# Reading the interface between a minibinder and an actinomycete cyclase

The target, a cyclase from Actinomycetes: MRRTLIVARMNAEDSADVARIFADSDATELPRMIGVDRRTLFRFHGLYFHLVEADADITGDLYKARSHPLYQDINERLAEFISPFDPGWREPKDAMAETFYSWSAT

The starting binder, 78 residues long: MTKAELRREIQLSLSGYRRNRARYLQMFADVRALIANAAGEEDRAKFQKMYRNLELNFQEAQFLFRRRQRKLREALAQ

A model of the two together, with the target as the first chain:
Amino acid sequence: MRRTLIVARMNAEDSADVARIFADSDATELPRMIGVDRRTLFRFHGLYFHLVEADADITGDLYKARSHPLYQDINERLAEFISPFDPGWREPKDAMAETFYSWSAT
Amino acid sequence: MTKAELRREIQLSLSGYRRNRARYLQMFADVRALIANAAGEEDRAKFQKMYRNLELNFQEAQFLFRRRQRKLREALAQ
């Protein structure tokens, strides 16, 4: 199990629209192309948290998918609602949180 | 998509972009303050690079918004 946590900014009133955009995209082949097993979205005081769970690190397949029409479509739709947390952001990995501790009961 | 659905999508896109643009404007103001209050040349240069990257991020967001509005309005005209 690998976890990727993406952090960005989103107005709370836009969460329903963002959820709908992901629901549309998740009904396509895009999640399988990137290797996403589970997606969970959280909001908190103008923050957006996007947890991806997968069997392996998705970064490589995510970067390959960036040229695909399905990725470009959801990216375009999200750009109206989601903005970078870090003003200096340039690429997807710049929004990925660093893991500094993990624990599991099993 | 029906014409009613297209009109609703156009308005949702406008509303979302306006809120998102306001957030970008606040980020610009915050970075300008960092530049103005920088302790030395190294920090000032770092924040100036951050400002340039923010400009690029905003330009991309504007481009994508304009493209989506054009697509929706062209579809509505059909």

The site includes the target's stretch from Arg9 to Arg20, a helix carrying Glu76, Arg77, Glu80 and Phe81, and a loop running through Pro84, Pro87 and Arg90. Two binder helices lie across it. All structures and binding outcomes here are computed, with none measured in the lab.

Each step edits the template, meaning the best design so far, and is judged against it.

## 1. E9F

Q: Binder Glu9, on the first helix, forms a salt bridge with target Arg20. Is E9F a predicted gain, loss or wash?

A: A large loss, so the template stays. Phe9 finds no steady partner, probably because a neutral ring cannot replace the charge pairing.

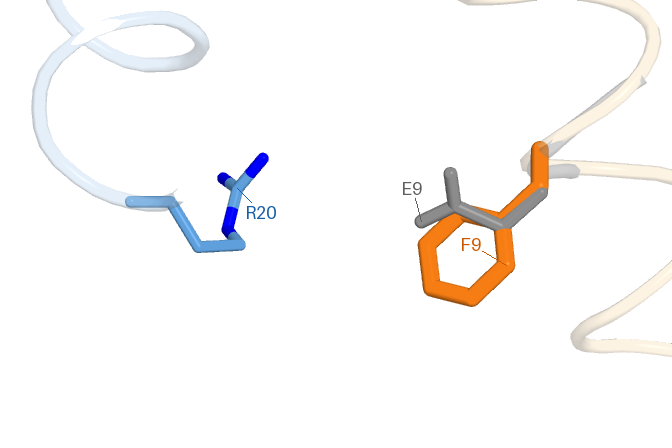
E9F beside target Arg20, with the old side chain gray, the new one orange and the target blue. Only one of the repeated predictions is pictured each time, with dashes for its possible hydrogen bonds; the text follows the consensus of the predictions, so the two can differ.

## 2. R19A and R68W

Q: Binder Arg19 touches target Asn11 and Glu13 and pairs with Asp14. Binder Arg68, on the second helix, lies against target Glu76 and Arg77. How does R19A with R68W compare with the template in predicted affinity?

A: It falls far short and is dropped. The variant cannot be placed reliably on the target, so its contacts are unknown. Either removing a salt bridge or adding a bulky ring could be responsible.

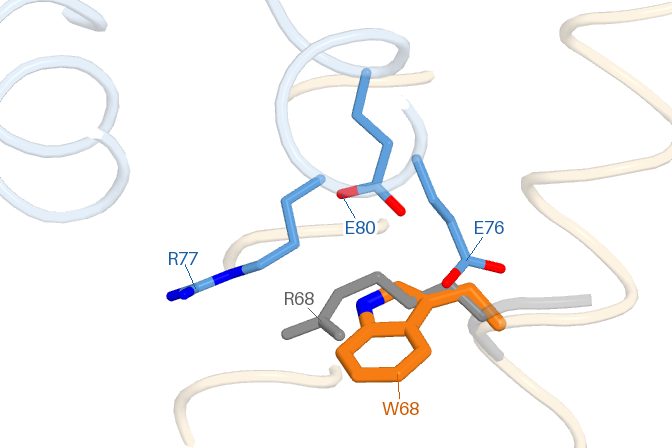
R68W near target Glu76, Arg77 and Glu80, with the variant laid onto the template's pose.

## 3. L64I

Q: Binder Leu64 rests against target Glu76 and Ala79. Is L64I bad news for binding?

A: Yes, predicted binding suffers, and leucine stays. Ile64 keeps the same partners, but binder Arg68 loses its packing and binder Lys71 its salt bridge to target Glu76. Branching nearer the backbone may shift this end of the helix.

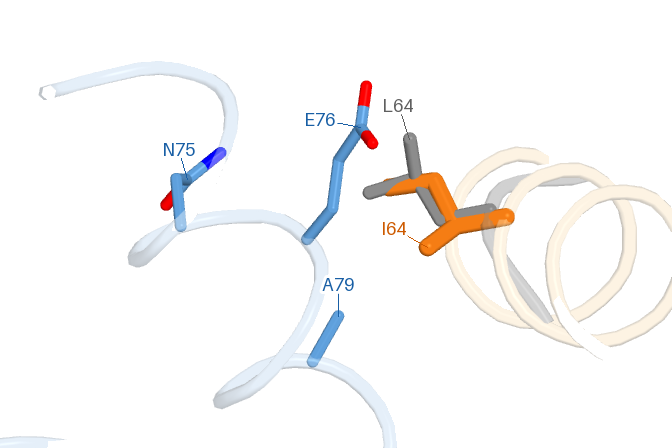
L64I with target Asn75, Glu76 and Ala79.

## 4. L56R and R68T

Q: Binder Leu56 touches target Arg90, while binder Arg68 meets target Glu76 and Arg77. Could L56R with R68T weaken the interaction?

A: Yes, it is expected to weaken it greatly, so neither edit is kept. Arg56 has no lasting contact, and Thr68 touches target Glu80 instead. Hydrogen bonds from binder Arg23 to target Ser83 and binder Asn57 to target Arg90 disappear. Repulsion from Arg90 and threonine's short reach may both contribute.

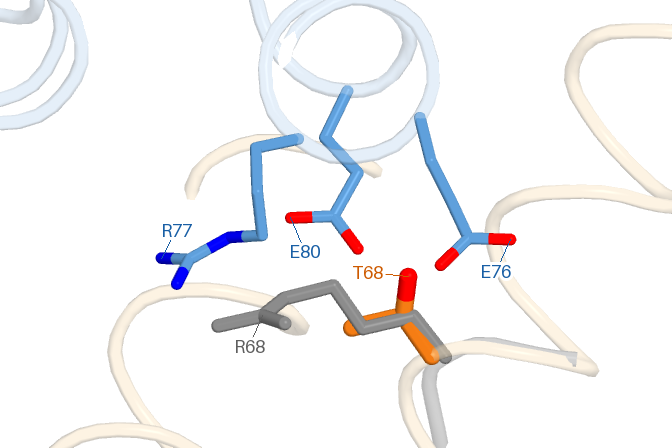
R68T with target Glu76, Arg77 and Glu80.

## 5. R68K

Q: Binder Arg68 touches target Glu76 and the like-charged Arg77. A quick check on R68K: gain, loss or wash?

A: A large predicted loss, and arginine stays. Lys68 still touches target Glu76, remains near Arg77 and gains a salt bridge to Glu80, which in turn loses binder Phe65 and picks up binder Tyr17. Charge alone seems insufficient here; arginine's broad, flat tip may matter.

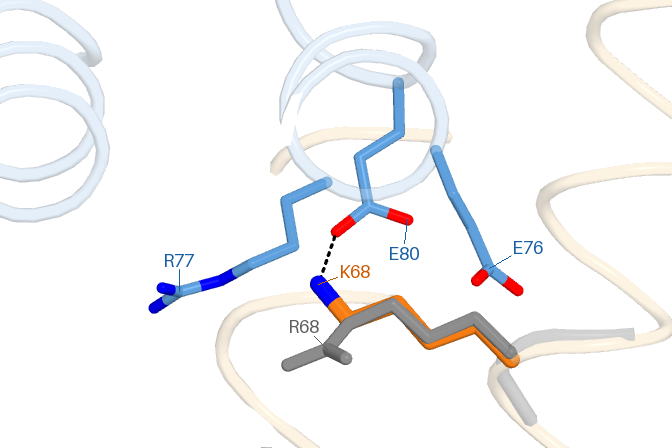
R68K beside target Glu76, Arg77 and Glu80.

## 6. Y24V

Q: Binder Tyr24 lies over Ser83 and Pro84 in the target's loop. How does Y24V compare with the template?

A: Its predicted affinity is far lower, so the template holds. Val24 only grazes target Ser83, and binder Leu56 and Asn57 lose packing with the same loop. Valine is probably too short to supply the surface that a ring offers proline.

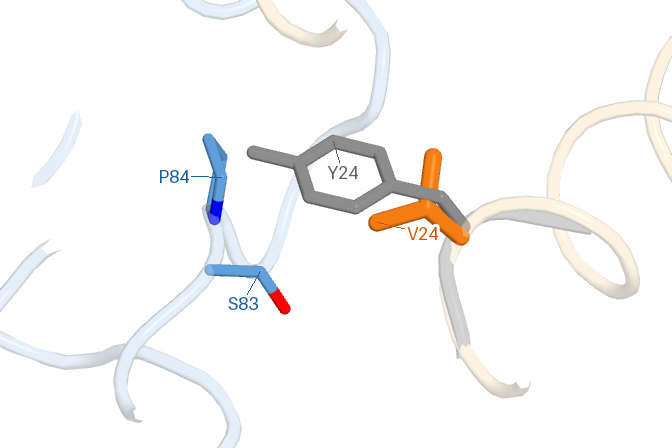
Y24V with target Ser83 and Pro84.

## 7. R23M

Q: Binder Arg23 touches target Arg9 and Met10 and hydrogen-bonds to Asn11, Ser83 and the backbone of Phe81. Is R23M bad news for binding?

A: No, good news: predicted binding rises, and this becomes the template. Met23 nestles among target Arg9, Met10, Asn11 and Gly46. Binder Arg19 gains a backbone hydrogen bond to target Asn11, and binder Met27 reaches target Pro87. A flexible, neutral chain may fit beside the target's positive Arg9 well enough to outweigh the lost hydrogen bonds.

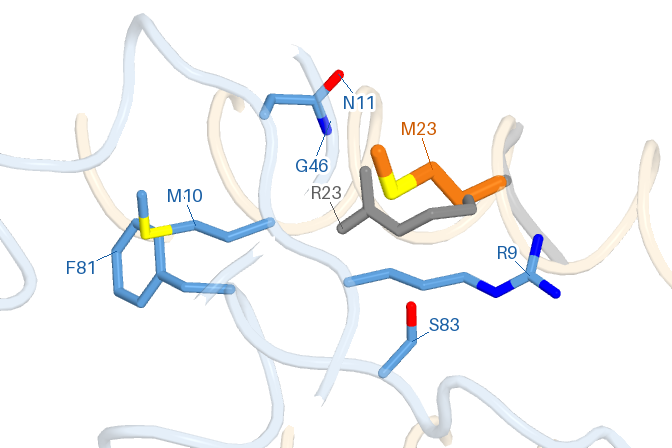
R23M among target Arg9, Met10, Asn11, Gly46, Phe81 and Ser83.

## 8. V31I

Q: Binder Val31 touches target Pro87. Could V31I weaken the interaction?

A: Yes, it is predicted to, so valine stays. Ile31 still meets the proline, but binder Met27 no longer does. The extra methyl group may crowd an already snug cluster.

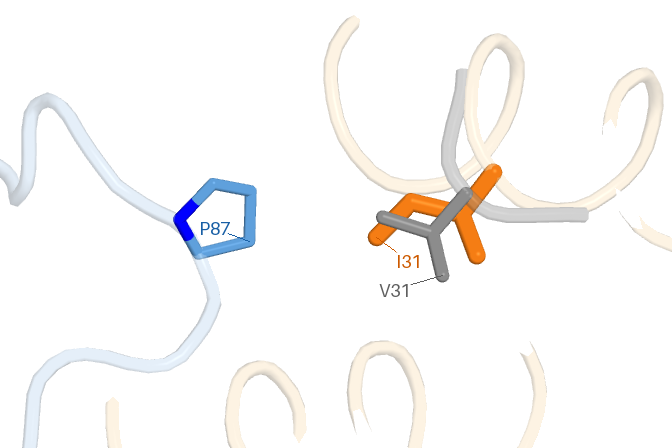
V31I beside target Pro87.

## 9. S13F and R19M

Q: Binder Ser13 hydrogen-bonds to target Glu80, and binder Arg19 engages target Asn11, Glu13 and Asp14. Is S13F with R19M a gain, loss or wash?

A: A large computed loss, and both edits are dropped. Phe13 leans on target Glu80 without the hydrogen bond, while Met19 only brushes target Asn11. The salt bridges to target Asp14 and Arg20 vanish. Nonpolar groups probably suit these acidic neighbors poorly, though neither edit can be blamed alone.

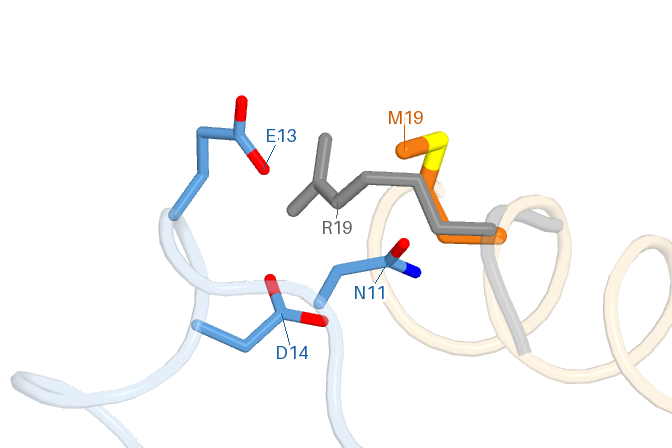
R19M with target Asn11, Glu13 and Asp14.

## 10. L56A and F65Y

Q: Binder Leu56 rests on target Arg90, and binder Phe65 on target Glu80. How does L56A with F65Y compare in predicted affinity?

A: It falls short, leaving the template unchanged. Tyr65 still touches target Glu80, but Ala56 has no steady partner and binder Asn57 loses its hydrogen bond to target Arg90. As in step 4, this suggests that leucine helps position Arg90, although the tyrosine could also carry a cost.

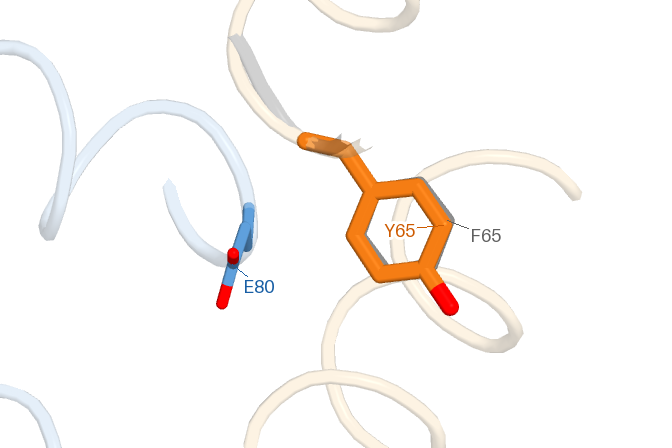
F65Y beside target Glu80.

## 11. Y17M and N53K

Q: Binder Tyr17 grazes target Glu80. Binder Asn53 touches target Gly88 and Arg90 and hydrogen-bonds to the glycine's backbone. Is Y17M with N53K bad news?

A: No, it is neutral news: predicted binding is about the same, and the template stays. Met17 gains packing and a backbone-to-backbone hydrogen bond with target Glu80, while Lys53 keeps its neighbors but loses the hydrogen bond. The effects may cancel, or both may be small.

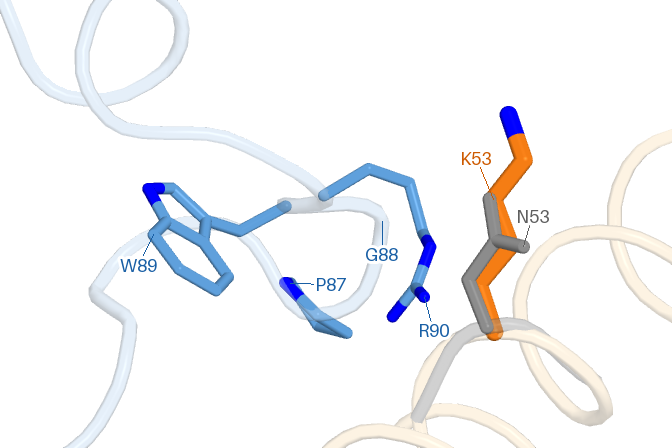
N53K with target Pro87, Gly88, Trp89 and Arg90.

## 12. L12I

Q: Binder Leu12 only skims target Asp17, Arg20 and Phe81. Could L12I weaken the interaction?

A: Unlikely; it is predicted to strengthen it, and the edit joins the template. Ile12 settles against target Asp17 and Phe81. Its different branching probably brings nonpolar surface closer to the target's ring without adding bulk.

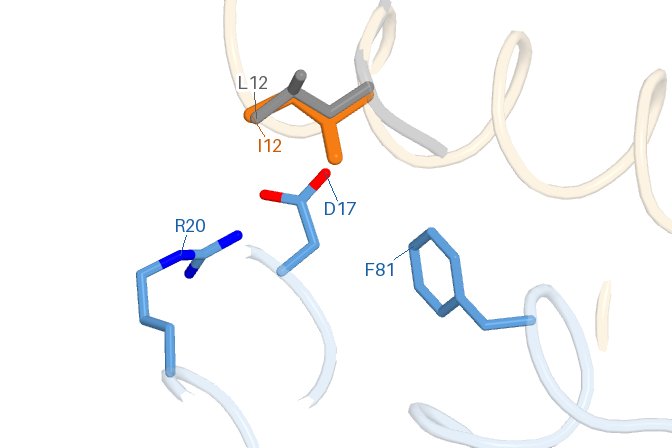
L12I with target Asp17, Arg20 and Phe81.

## 13. L54I

Q: Binder Leu54 meets target Pro87 through packing and a backbone-to-backbone hydrogen bond. A quick check on L54I: gain, loss or wash?

A: A large predicted loss, so leucine stays. Ile54 touches the proline without the hydrogen bond. Binder Met27 also loses that proline, and binder Asn53 its bond to target Gly88. The altered shape may disturb how the loop seats.

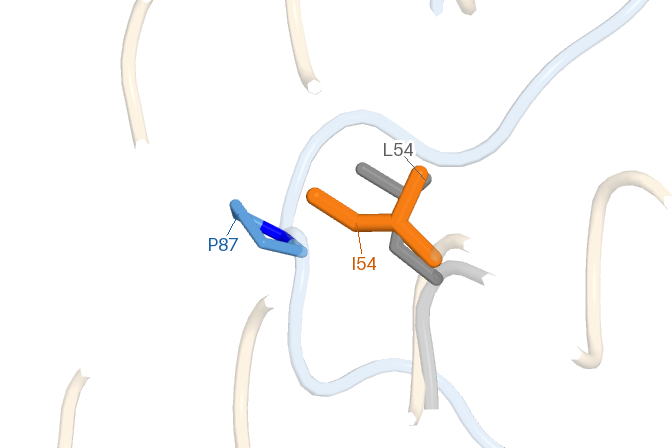
L54I beside target Pro87.

## 14. S13K

Q: Binder Ser13 hydrogen-bonds to target Glu80. How does S13K compare with the template?

A: It falls short in modelled affinity and is set aside. Lys13 forms a salt bridge with target Glu80 and a hydrogen bond to the backbone of Arg77, but binder Asn20 loses its hold on target Ala79 and Phe81. A long side chain here seems to gain contacts at its neighbors' expense.

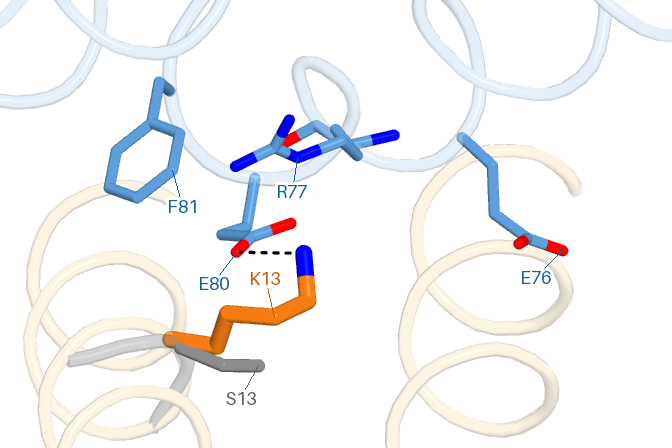
S13K with target Glu76, Arg77, Glu80 and Phe81.

## 15. Y17M and F65H

Q: Binder Tyr17 brushes target Glu80, and binder Phe65 lies against it. Is Y17M with F65H bad news for binding?

A: No, predicted binding rises, and both edits enter the template. Met17 and His65 both press against target Glu80, and the histidine adds a hydrogen bond to it. A polar ring plausibly suits this acid. Y17M was also part of the neutral step 11, but neither edit is tested alone, so the credit belongs to the pair.

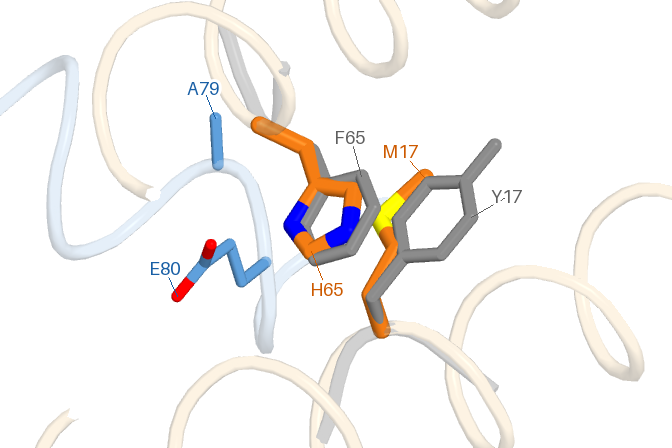
F65H and Y17M with target Ala79 and Glu80.

## 16. G16K

Q: Binder Gly16 makes only glancing contact with target Asp14, Glu80 and Phe81. Could G16K weaken the interaction?

A: Yes, a sharp weakening is predicted, and glycine stays. Lys16 pairs with target Asp14 and touches Phe81, but binder Ile12 loses its packing and binder Glu9 its salt bridge. Having no side chain here probably lets the helix lie close to the target.

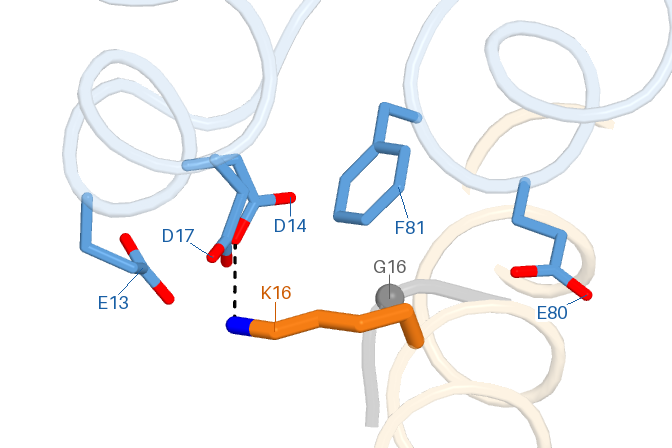
G16K among target Glu13, Asp14, Asp17, Glu80 and Phe81.

## 17. L54R

Q: Binder Leu54 sits against target Pro87, with their backbones hydrogen-bonded. Is L54R a gain, loss or wash?

A: A predicted loss, so the template stands. Arg54 still touches target Pro87 and bonds to the backbones of Pro84 and Phe85, but comes close to the target's positive Arg9. Binder Val31 and Asn53 lose loop contacts. As with isoleucine, the loop seems to fit less well, here perhaps with added repulsion.

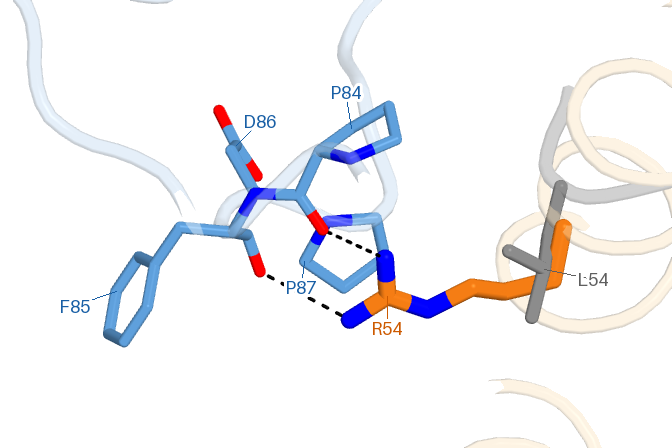
L54R with target Pro84, Phe85, Asp86 and Pro87.

## What this target wants from a binder

The best design carries L12I, Y17M, R23M and F65H. It is predicted to bind far better than the start, with a confidently modelled interface.

Its sequence: MTKAELRREIQISLSGMRRNRAMYLQMFADVRALIANAAGEEDRAKFQKMYRNLELNFQEAQFLHRRRQRKLREALAQ

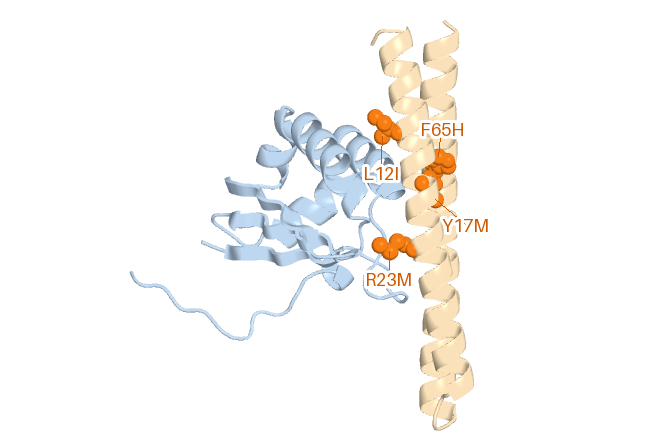
The final complex, with the target pale blue, the binder pale orange and side chains that differ from the start as orange spheres.

On the binder's first helix, the predictions favor complementary charges: Glu9 for target Arg20 and, judging from paired edits, Arg19 for target Asp14. They also favor small residues at binder positions 13 and 16, isoleucine at 12 near target Phe81, and neutral methionine at 23 beside target Arg9.

Against the target's loop, they favor the binder's aromatic Tyr24 and a closely fitted nonpolar cluster of Met27, Val31, Met50 and Leu54. Binder Asn53 and Asn57 supply hydrogen bonds to the loop's backbone, and binder Leu56 probably steadies target Arg90.

Along the target helix bearing Glu76 and Glu80, they favor binder Met17 and His65 together, with Leu64 and Arg68 retained.

The predictions argue against isoleucine at binder positions 31, 54 and 64, against arginine at 54, and against lysine at 13, 16 and 68, where each new salt bridge comes with the loss of neighboring contacts.